Side-chain changes in a minibinder against a tetratricopeptide repeat protein

The target is a tetratricopeptide repeat protein from Actinomycetes.

Target sequence: MGKKAKRRTKWYESAAEQENEYVRAVILEPGHPLQEDALELAVDARDMAARSLGEDHPACAEATQNIGLYYSVLGGDPEQAAELFDEARATAGPYHPVLTRTFYFLGVHHRQAGDPGQARKFLQEVLDIIRREGHAEDPRIEQLTEMLTELGPPPRNG

Starting binder sequence: NSIDKLMDSIADIINQALSALGLGGSSSSSSKASKSKSAKKLIKLFYKTAEKLEKSQGENLDEIEEEFLEELKEILQ

Computed backbone of the complex, before any changes:
């Protein structure tokens, strides 16, 4: 694999990253003019990433997360969203750093929506990934720990 | 090099165009469906141009850039 092949992969990775970031913004920004097309945009993003980088590439996992994000935030189908999040974990590996950005925004969204249980689940998953893949000096560890503390402990069963 | 610099410029232009679609709101004469089609076309143009640059091996860069700008202009009309 020469320098030219690594450079072309970098271009495709950059394109997929920008597309995934754009789609995530469409889903999360209240009143975004393209929100009604968000599902189609997310699916197209996954197809383009798969074609350019391969179905097992982390960018495809992030695109799959965006489809789940759509169902969680706009589509009102948390079971479908959960299936897509499982698919993304299977694609990238459950502790791959690519998963952290979308799950962080999911946590923030559910906190703002008054669902601390879901917020805790997603923020804890981000923290778990960072601790396994990052260094102890990652500034997000302290931030996430404080956010989880502010949400309170999970309710006791029964 | 010239290929990397051209691709970086193209990526910047595409990102600015995508942002402009969102910043324009829904007050333009374009419908939401039209803006969604434009966003898809911009993303497809990005990948198409990256593929052309990959295959060019440094040749015909002016032609590739000219074709990109023509297609971009048509999308943004």
């Amino acid at each position: 694999m020469g320098k030219k092949a690594k450079r072309r992969t970098k271009w495709y990775e950059s394109a997929a990253e920008q597309e995934n970031e754009y789609v995530r913004a469409v889903i999360l920004e209240p009143g975004h003019p393209l929100q009604e097309d968000a599902l189609e945009l997310a699916v197209d993003a996954r197809d383009m990433a798969a074609r350019s980088l391969g179905e097992d590439h982390p960018a495809c996992a992030e695109a799959t997360q965006n489809i789940g994000l759509y169902y969680s935030v706009l589509g009102g189908d948390p079971e479908q969203a959960a299936e897509l999040f499982d698919e993304a974990r299977a694609t990238a590996g459950p502790y791959h750093p690519v998963l952290t950005r979308t799950f962080y925004f999911l946590g923030v969204h559910h906190r703002q929506a008054g669902d601390p249980g879901q917020a805790r689940k997603f923020l804890q998953e981000v923290l778990d990934i960072i601790r396994r893949e990052g260094h102890a000096e990652d500034p997000r560890i302290e931030q996430l720990t404080e956010m989880l503390t502010e949400l309170g402990p999970p309710p006791r069963n029964g | 090099n010239s290929i990397d610099k051209l691709m970086d410029s193209i990526a910047d232009i595409i990102n600015q165009a995508l942002s402009a679609l969102g910043l324009g709101g829904s007050s333009s004469s374009s419908s939401k469906a039209s803006k969604s089609k434009s966003a898809k076309k911009l993303i497809k143009l990005f990948y198409k141009t990256a593929e052309k640059l990959e295959k060019s091996q440094g040749e015909n860069l002016d032609e590739i850039e000219e074709e990109f700008l023509e297609e971009l202009k048509e999308i943004l009309q």

All structures and binding outcomes here are predicted from models of the complex, not measured.

The first step makes two swaps in the binder's second helix, Y47L and A50K. Neither original residue has assignable contacts, because the starting design cannot be placed reliably on the target. After these swaps, the binder is predicted to bind more loosely. Its placement is still uncertain, so contacts offer no explanation. The starting design remains the reference, the best design so far, on which each new swap is made.

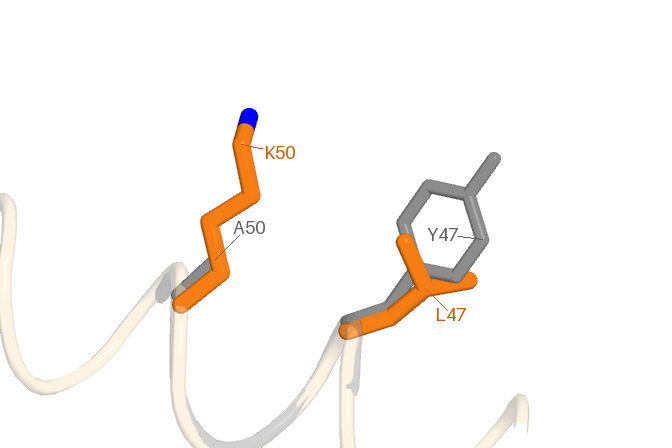
Y47L and A50K, with the old binder laid onto the new pose, old side chains gray and new ones orange; target residues, blue in close-ups, are too distant to appear. Only one of the repeated predictions is pictured each time, with dashes for its possible hydrogen bonds; the text goes by what most predictions agree on, which may be fewer bonds.

The second step tries M7F in the first helix, where the methionine likewise has no defined partners. Predicted affinity improves, and the variant becomes the reference. The binder now takes a definite position, with F7 against target W11 and S14. A rigid aromatic ring may settle beside the tryptophan better than a flexible methionine does.

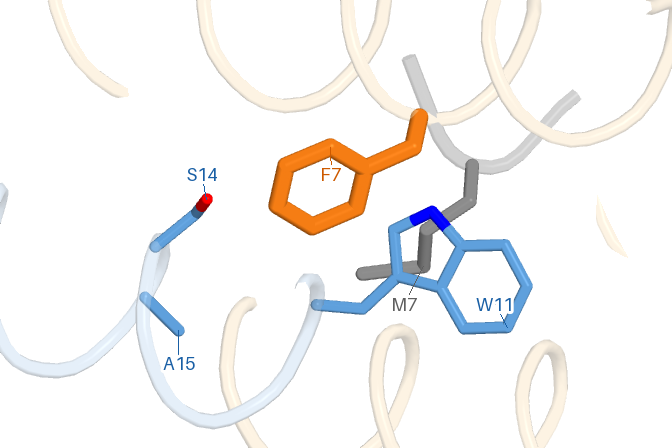
M7F with target W11, S14 and A15.

The third step pairs S19A in the first helix with F46L in the second. S19 has no lasting contact with the target, while F46 rests on target A15 and Q18. Next to the reference, this variant is predicted to bind far better, and both swaps are carried forward. L46 keeps the same partners, A19 gains none, and binder I43 leaves target M48. Leucine may fit the site more comfortably, and alanine may stabilize its helix, but their contributions cannot be separated.

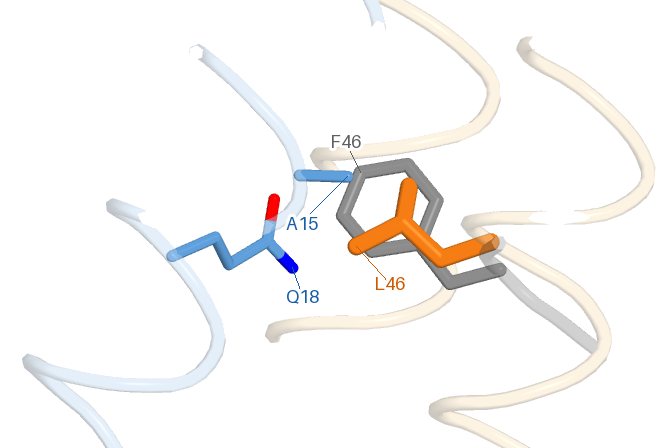
F46L with target A15 and Q18.

The fourth step, E54D, shortens a second-helix glutamate that lies against target R8 and W11. The swap makes little difference to predicted binding and is not kept. D54 retains both partners, touches target Y12 and hydrogen bonds to the backbone of R8, so added contacts need not bring an advantage.

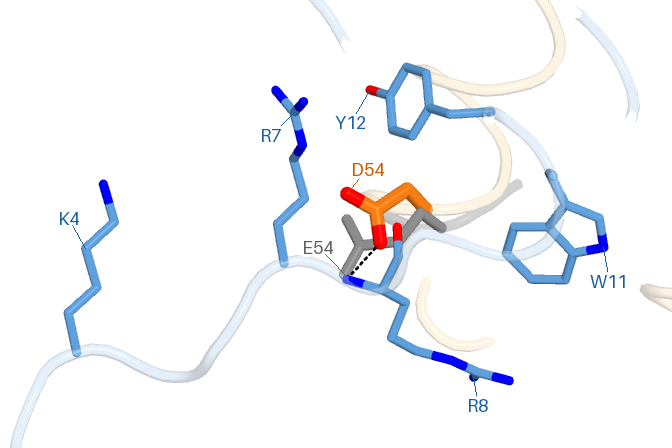
E54D with target R7, R8, W11 and Y12.

The fifth step, A33K, changes a second-helix alanine with no persistent target partner. With A33K, the binder is expected to rank alongside the reference, which stays. The lysine also finds no partner, probably because this position lies outside the interface.

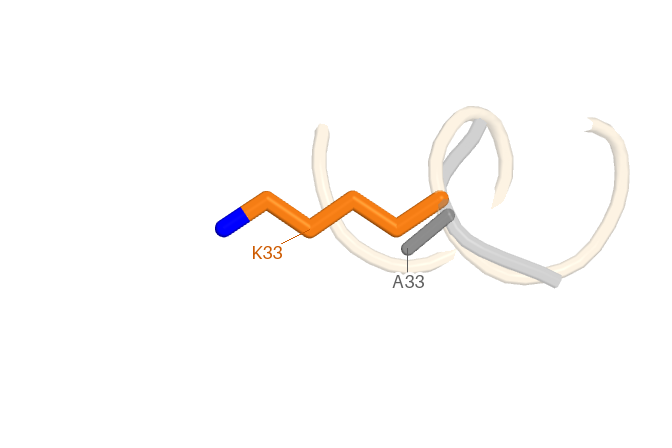
A33K, with no target residue near enough to draw.

The sixth step combines D4E and L53I. In the first helix, D4 forms a salt bridge with target K10 and a hydrogen bond to target W11; in the second, L53 leans on the same tryptophan. In the model, this mutant looks like a setback, and it is dropped. E4 keeps the bridge but trades the hydrogen bond for packing, and I53 still meets W11. Binder E54 gains target T9, while binder A50 loses target Y12. The missing bond or isoleucine's branching near the backbone could be responsible.

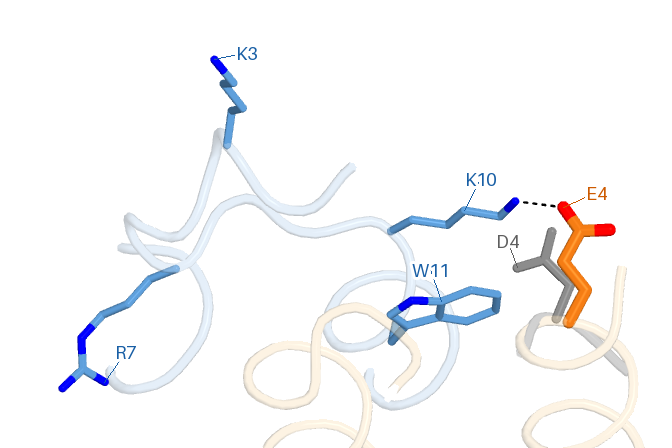
D4E with target K3, R7, K10 and W11.

The seventh step, E54I, puts a hydrophobic residue in place of the glutamate beside target R8 and W11. After E54I, the binder is predicted to bind much more loosely, so the glutamate stays. I54 touches both residues and target Y12, while binder Y47 loses target A16. Since aspartate is tolerated, negative charge probably matters near this basic stretch of the target.

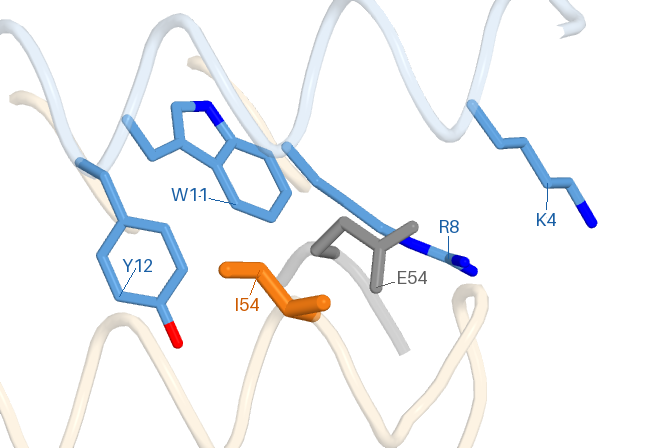
E54I with target K4, R8, W11 and Y12.

The eighth step, L46R, replaces the leucine resting on target A15 and Q18. Computed affinity falls sharply, and the swap is discarded. R46 has the same partners, but the hydrogen bond to target Q18 passes from the backbone of binder A11 to binder N15. A long, charged side chain probably suits the small nonpolar surface of A15 poorly.

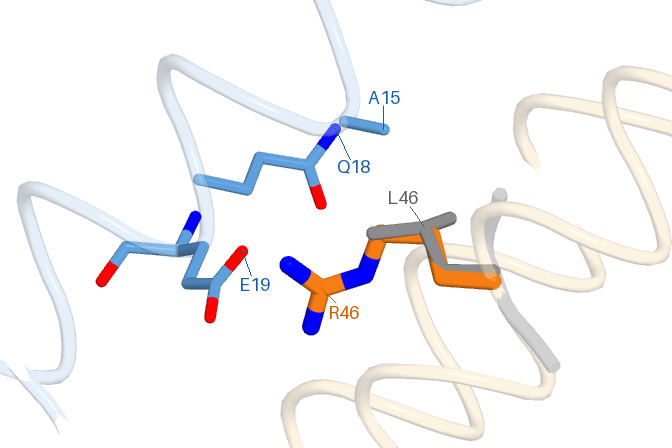
L46R with target A15, Q18 and E19.

The ninth step joins D4E to Y47I. D4 bonds with target K10 and W11, while Y47, in the second helix, lies across target A15, A16, M48 and S52 and hydrogen bonds to E19. Compared with the reference, the variant is predicted to bind far worse and is set aside. It no longer has a reliable position on the target. Isoleucine lacks the reach and hydroxyl of tyrosine, a plausible cause, although this step alone cannot separate the swaps.

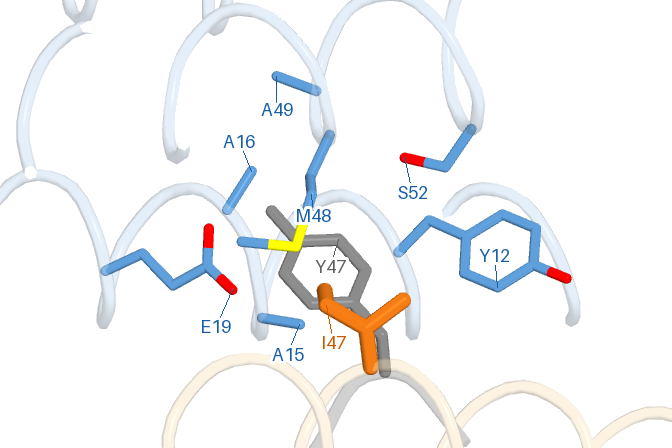
Y47I with target residues including A15, A16, E19, M48 and S52.

The tenth step makes D4E alone, lengthening the acid that engages target K10 and W11. This leaves predicted binding about the same, and D4 is retained. E4 preserves the salt bridge and packs against W11 without the hydrogen bond. Binder I43 gains target Y22, binder E54 gains target T9 and the K10 backbone, and binder S36 loses its packing on target D37. Tolerance of D4E points to L53I and Y47I as the likelier causes of the sixth and ninth outcomes.

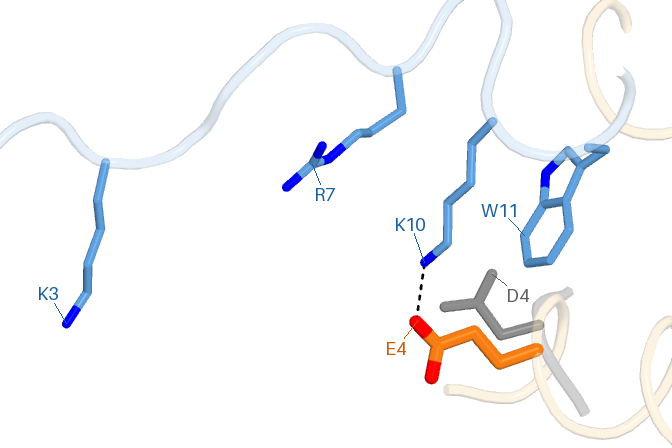
D4E with target K3, R7, K10 and W11.

The eleventh step couples S36A with E54D, both in the second helix. S36 touches and hydrogen bonds to target D37, and E54 lies against target R8 and W11. The binder is expected to rank level with the reference, so neither swap is adopted. A36 still touches D37 without the bond, and D54 adds a salt bridge to R8. The effects may both be small, or they may cancel.

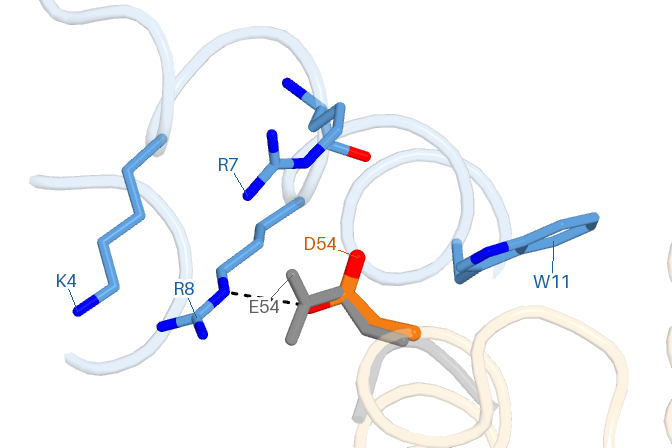
E54D with target K4, R7, R8 and W11.

The twelfth step, L21D, alters a first-helix leucine that only grazes target Y22 and P33. As modelled, the mutant looks like a large loss, and the reference stands. D21 holds no stable target contact, binder S36 separates from target D37, and binder A39 meets target Y22. The leucine may support packing between the binder's helices, which a charge would disturb.

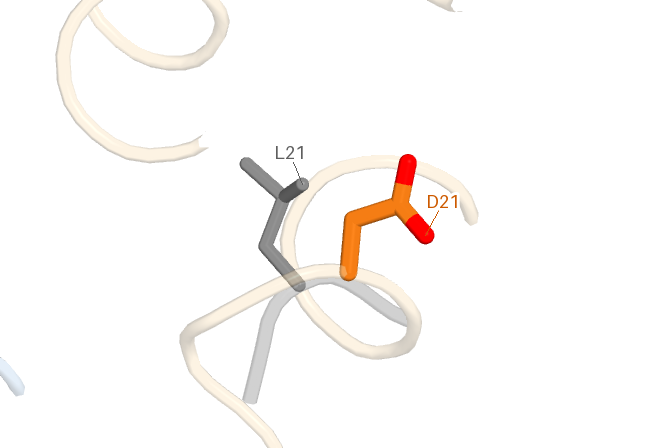
L21D, with the old binder laid onto the new pose and no target residue near enough to draw.

The thirteenth step, I14F, enlarges a first-helix residue that brushes target Q18. After I14F, the binder is predicted to bind far more weakly, and isoleucine stays. F14 touches Q18 just as lightly, but binder A11 and L46 both lose their contacts with that glutamine. The ring probably crowds its neighbors out of position.

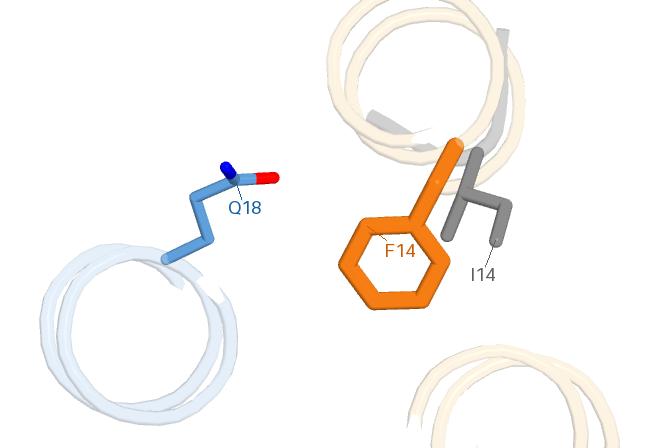
I14F with target Q18.

The fourteenth step, I3S, replaces an isoleucine lying against target W11 near the start of the first helix. Predicted affinity rises, and this variant becomes the reference. S3 still touches W11, so the contacts do not explain the gain. A small polar residue may simply suit the beginning of a helix better.

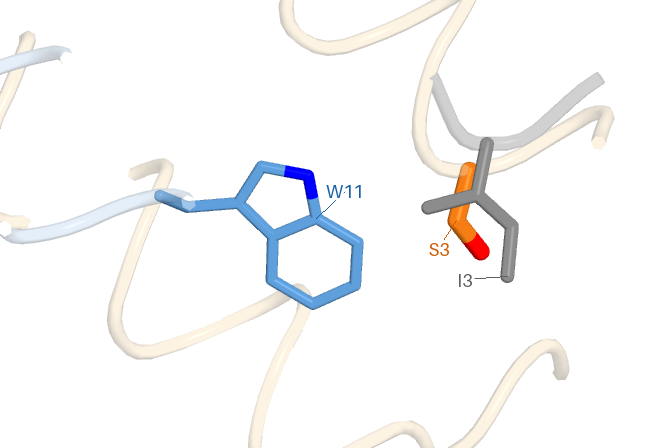
I3S with target W11.

The fifteenth step combines F7Y and Y47L. F7 sits on target W11 and S14, while Y47 spans target A15, A16, M48 and S52 and bonds to E19. Beside the reference, the variant is predicted to bind far worse and is rejected. Y7 adds hydrogen bonds to S14 and the A15 backbone, whereas L47 retains only A15 and M48. Binder L18 gains a backbone hydrogen bond to target Y22, and binder I43 meets target M48. Losing the tyrosine at 47 is a plausible cause, though the new hydroxyl at 7 may also carry a cost.

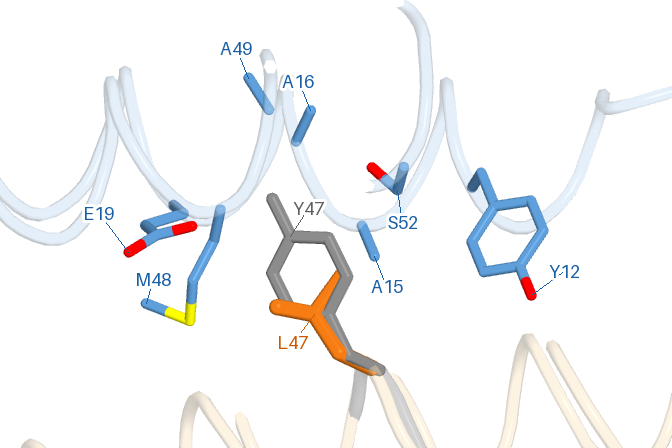
Y47L with target residues including A15, A16, E19, M48 and S52.

The sixteenth step, K40F, replaces a second-helix lysine that lies along target E40 and L41 and forms a salt bridge with the former. The swap leaves modelled binding essentially unchanged and is not kept. F40 loses the bridge but touches target E40, L41 and D44, so broader packing may offset the missing charge.

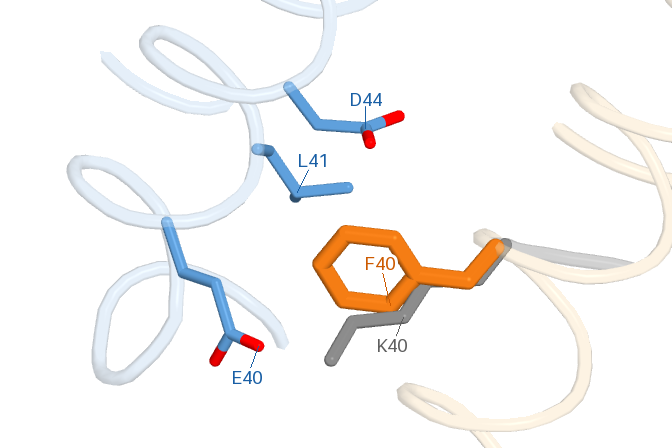
K40F with target E40, L41 and D44.

The seventeenth step, L21I, returns to the leucine that skims target Y22 and P33. With L21I, the binder is predicted to rank with the reference, which is retained. I21 rests on target L34 instead. Set against the aspartate result, this suggests that hydrophobic character matters more here than exact shape.

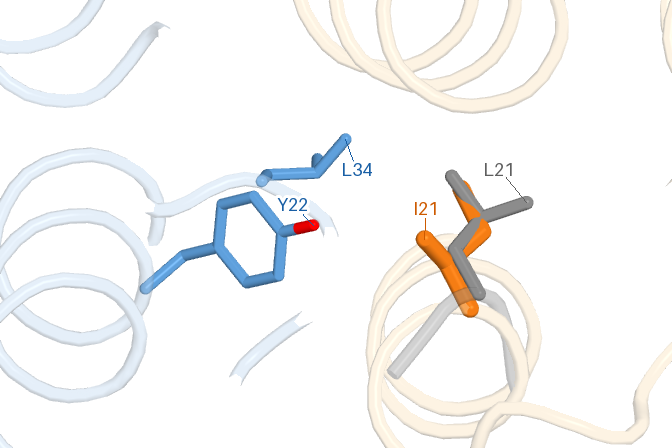
L21I with target Y22 and L34.

The eighteenth step, K40R, changes the lysine that pairs with target E40 and touches L41. In the prediction, the mutant looks like a wash, and lysine stays. R40 forms salt bridges with target E40 and D44 but leaves L41. Such bridges may add little if water competes for the charges, consistent with the tolerance of phenylalanine.

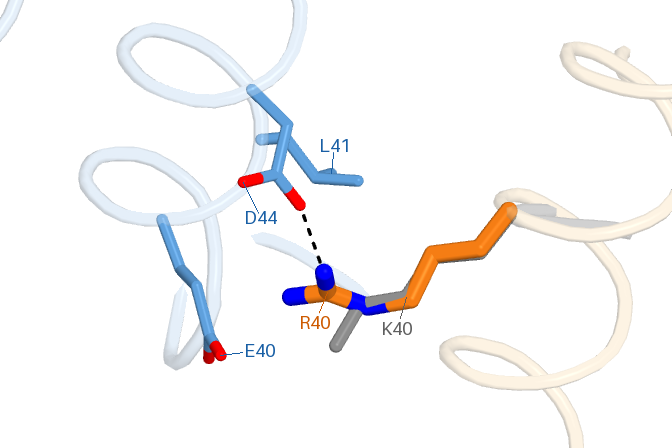
K40R with target E40, L41 and D44.

The nineteenth step makes L46R and Y47S together. L46 contacts target A15 and Q18, and Y47 contacts target A15, A16, E19, M48 and S52. After these swaps, the binder is predicted to bind much more loosely, and both are discarded. The model can no longer place it with confidence. L46R is already unfavorable alone, and serine probably removes much of the neighboring packing as well.

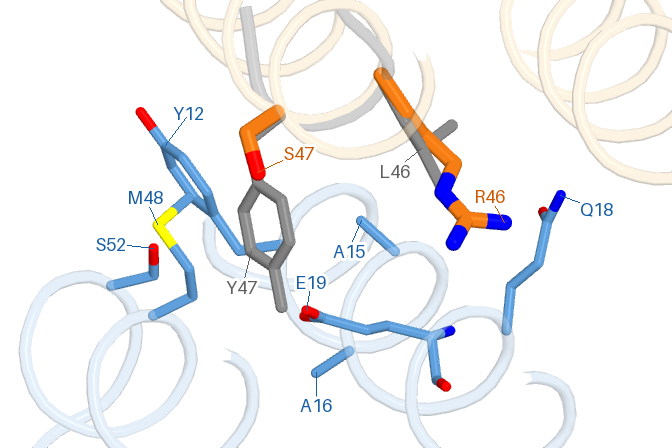
Y47S and L46R, with the variant laid onto the earlier design's pose, beside target residues including A15, Q18, E19 and M48.

The best design overall carries I3S, M7F, S19A and F46L. It has a confidently modelled interface and is predicted to bind far better than the start.

Final binder sequence: NSSDKLFDSIADIINQALAALGLGGSSSSSSKASKSKSAKKLIKLLYKTAEKLEKSQGENLDEIEEEFLEELKEILQ

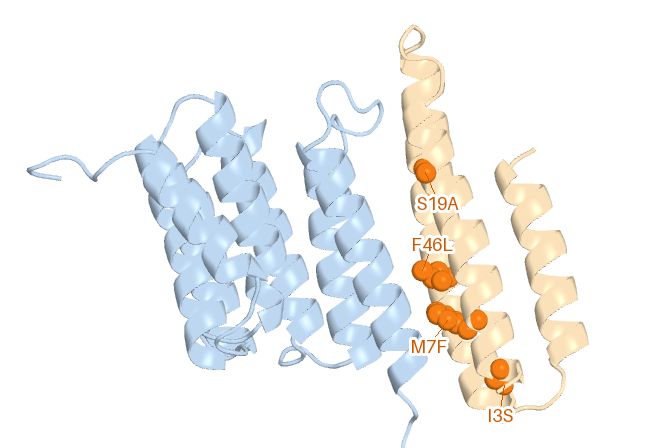
The whole final complex, with the target pale blue, the binder pale orange and side chains that differ from the start as orange spheres.

The predictions favor a binder that surrounds target W11, with phenylalanine at binder position 7, serine over isoleucine at 3, and probably leucine at 53. They favor an acid of either length at 54, which in the final design pairs with target R7, and accept either acid at 4, opposite target K10. Around target A15, they favor leucine at binder position 46 and tyrosine at 47, which reaches target M48 and bonds to E19. Every variant lacking that tyrosine fares worse, although each carries a second swap.

Binder positions 33 and 40 tolerate the changes tried, whereas 14 and 21 appear to need aliphatic side chains despite their slight contact with the target. The predictions argue against arginine at 46, a hydrophobic residue at 54, an acid at 21 and a bulky ring at 14.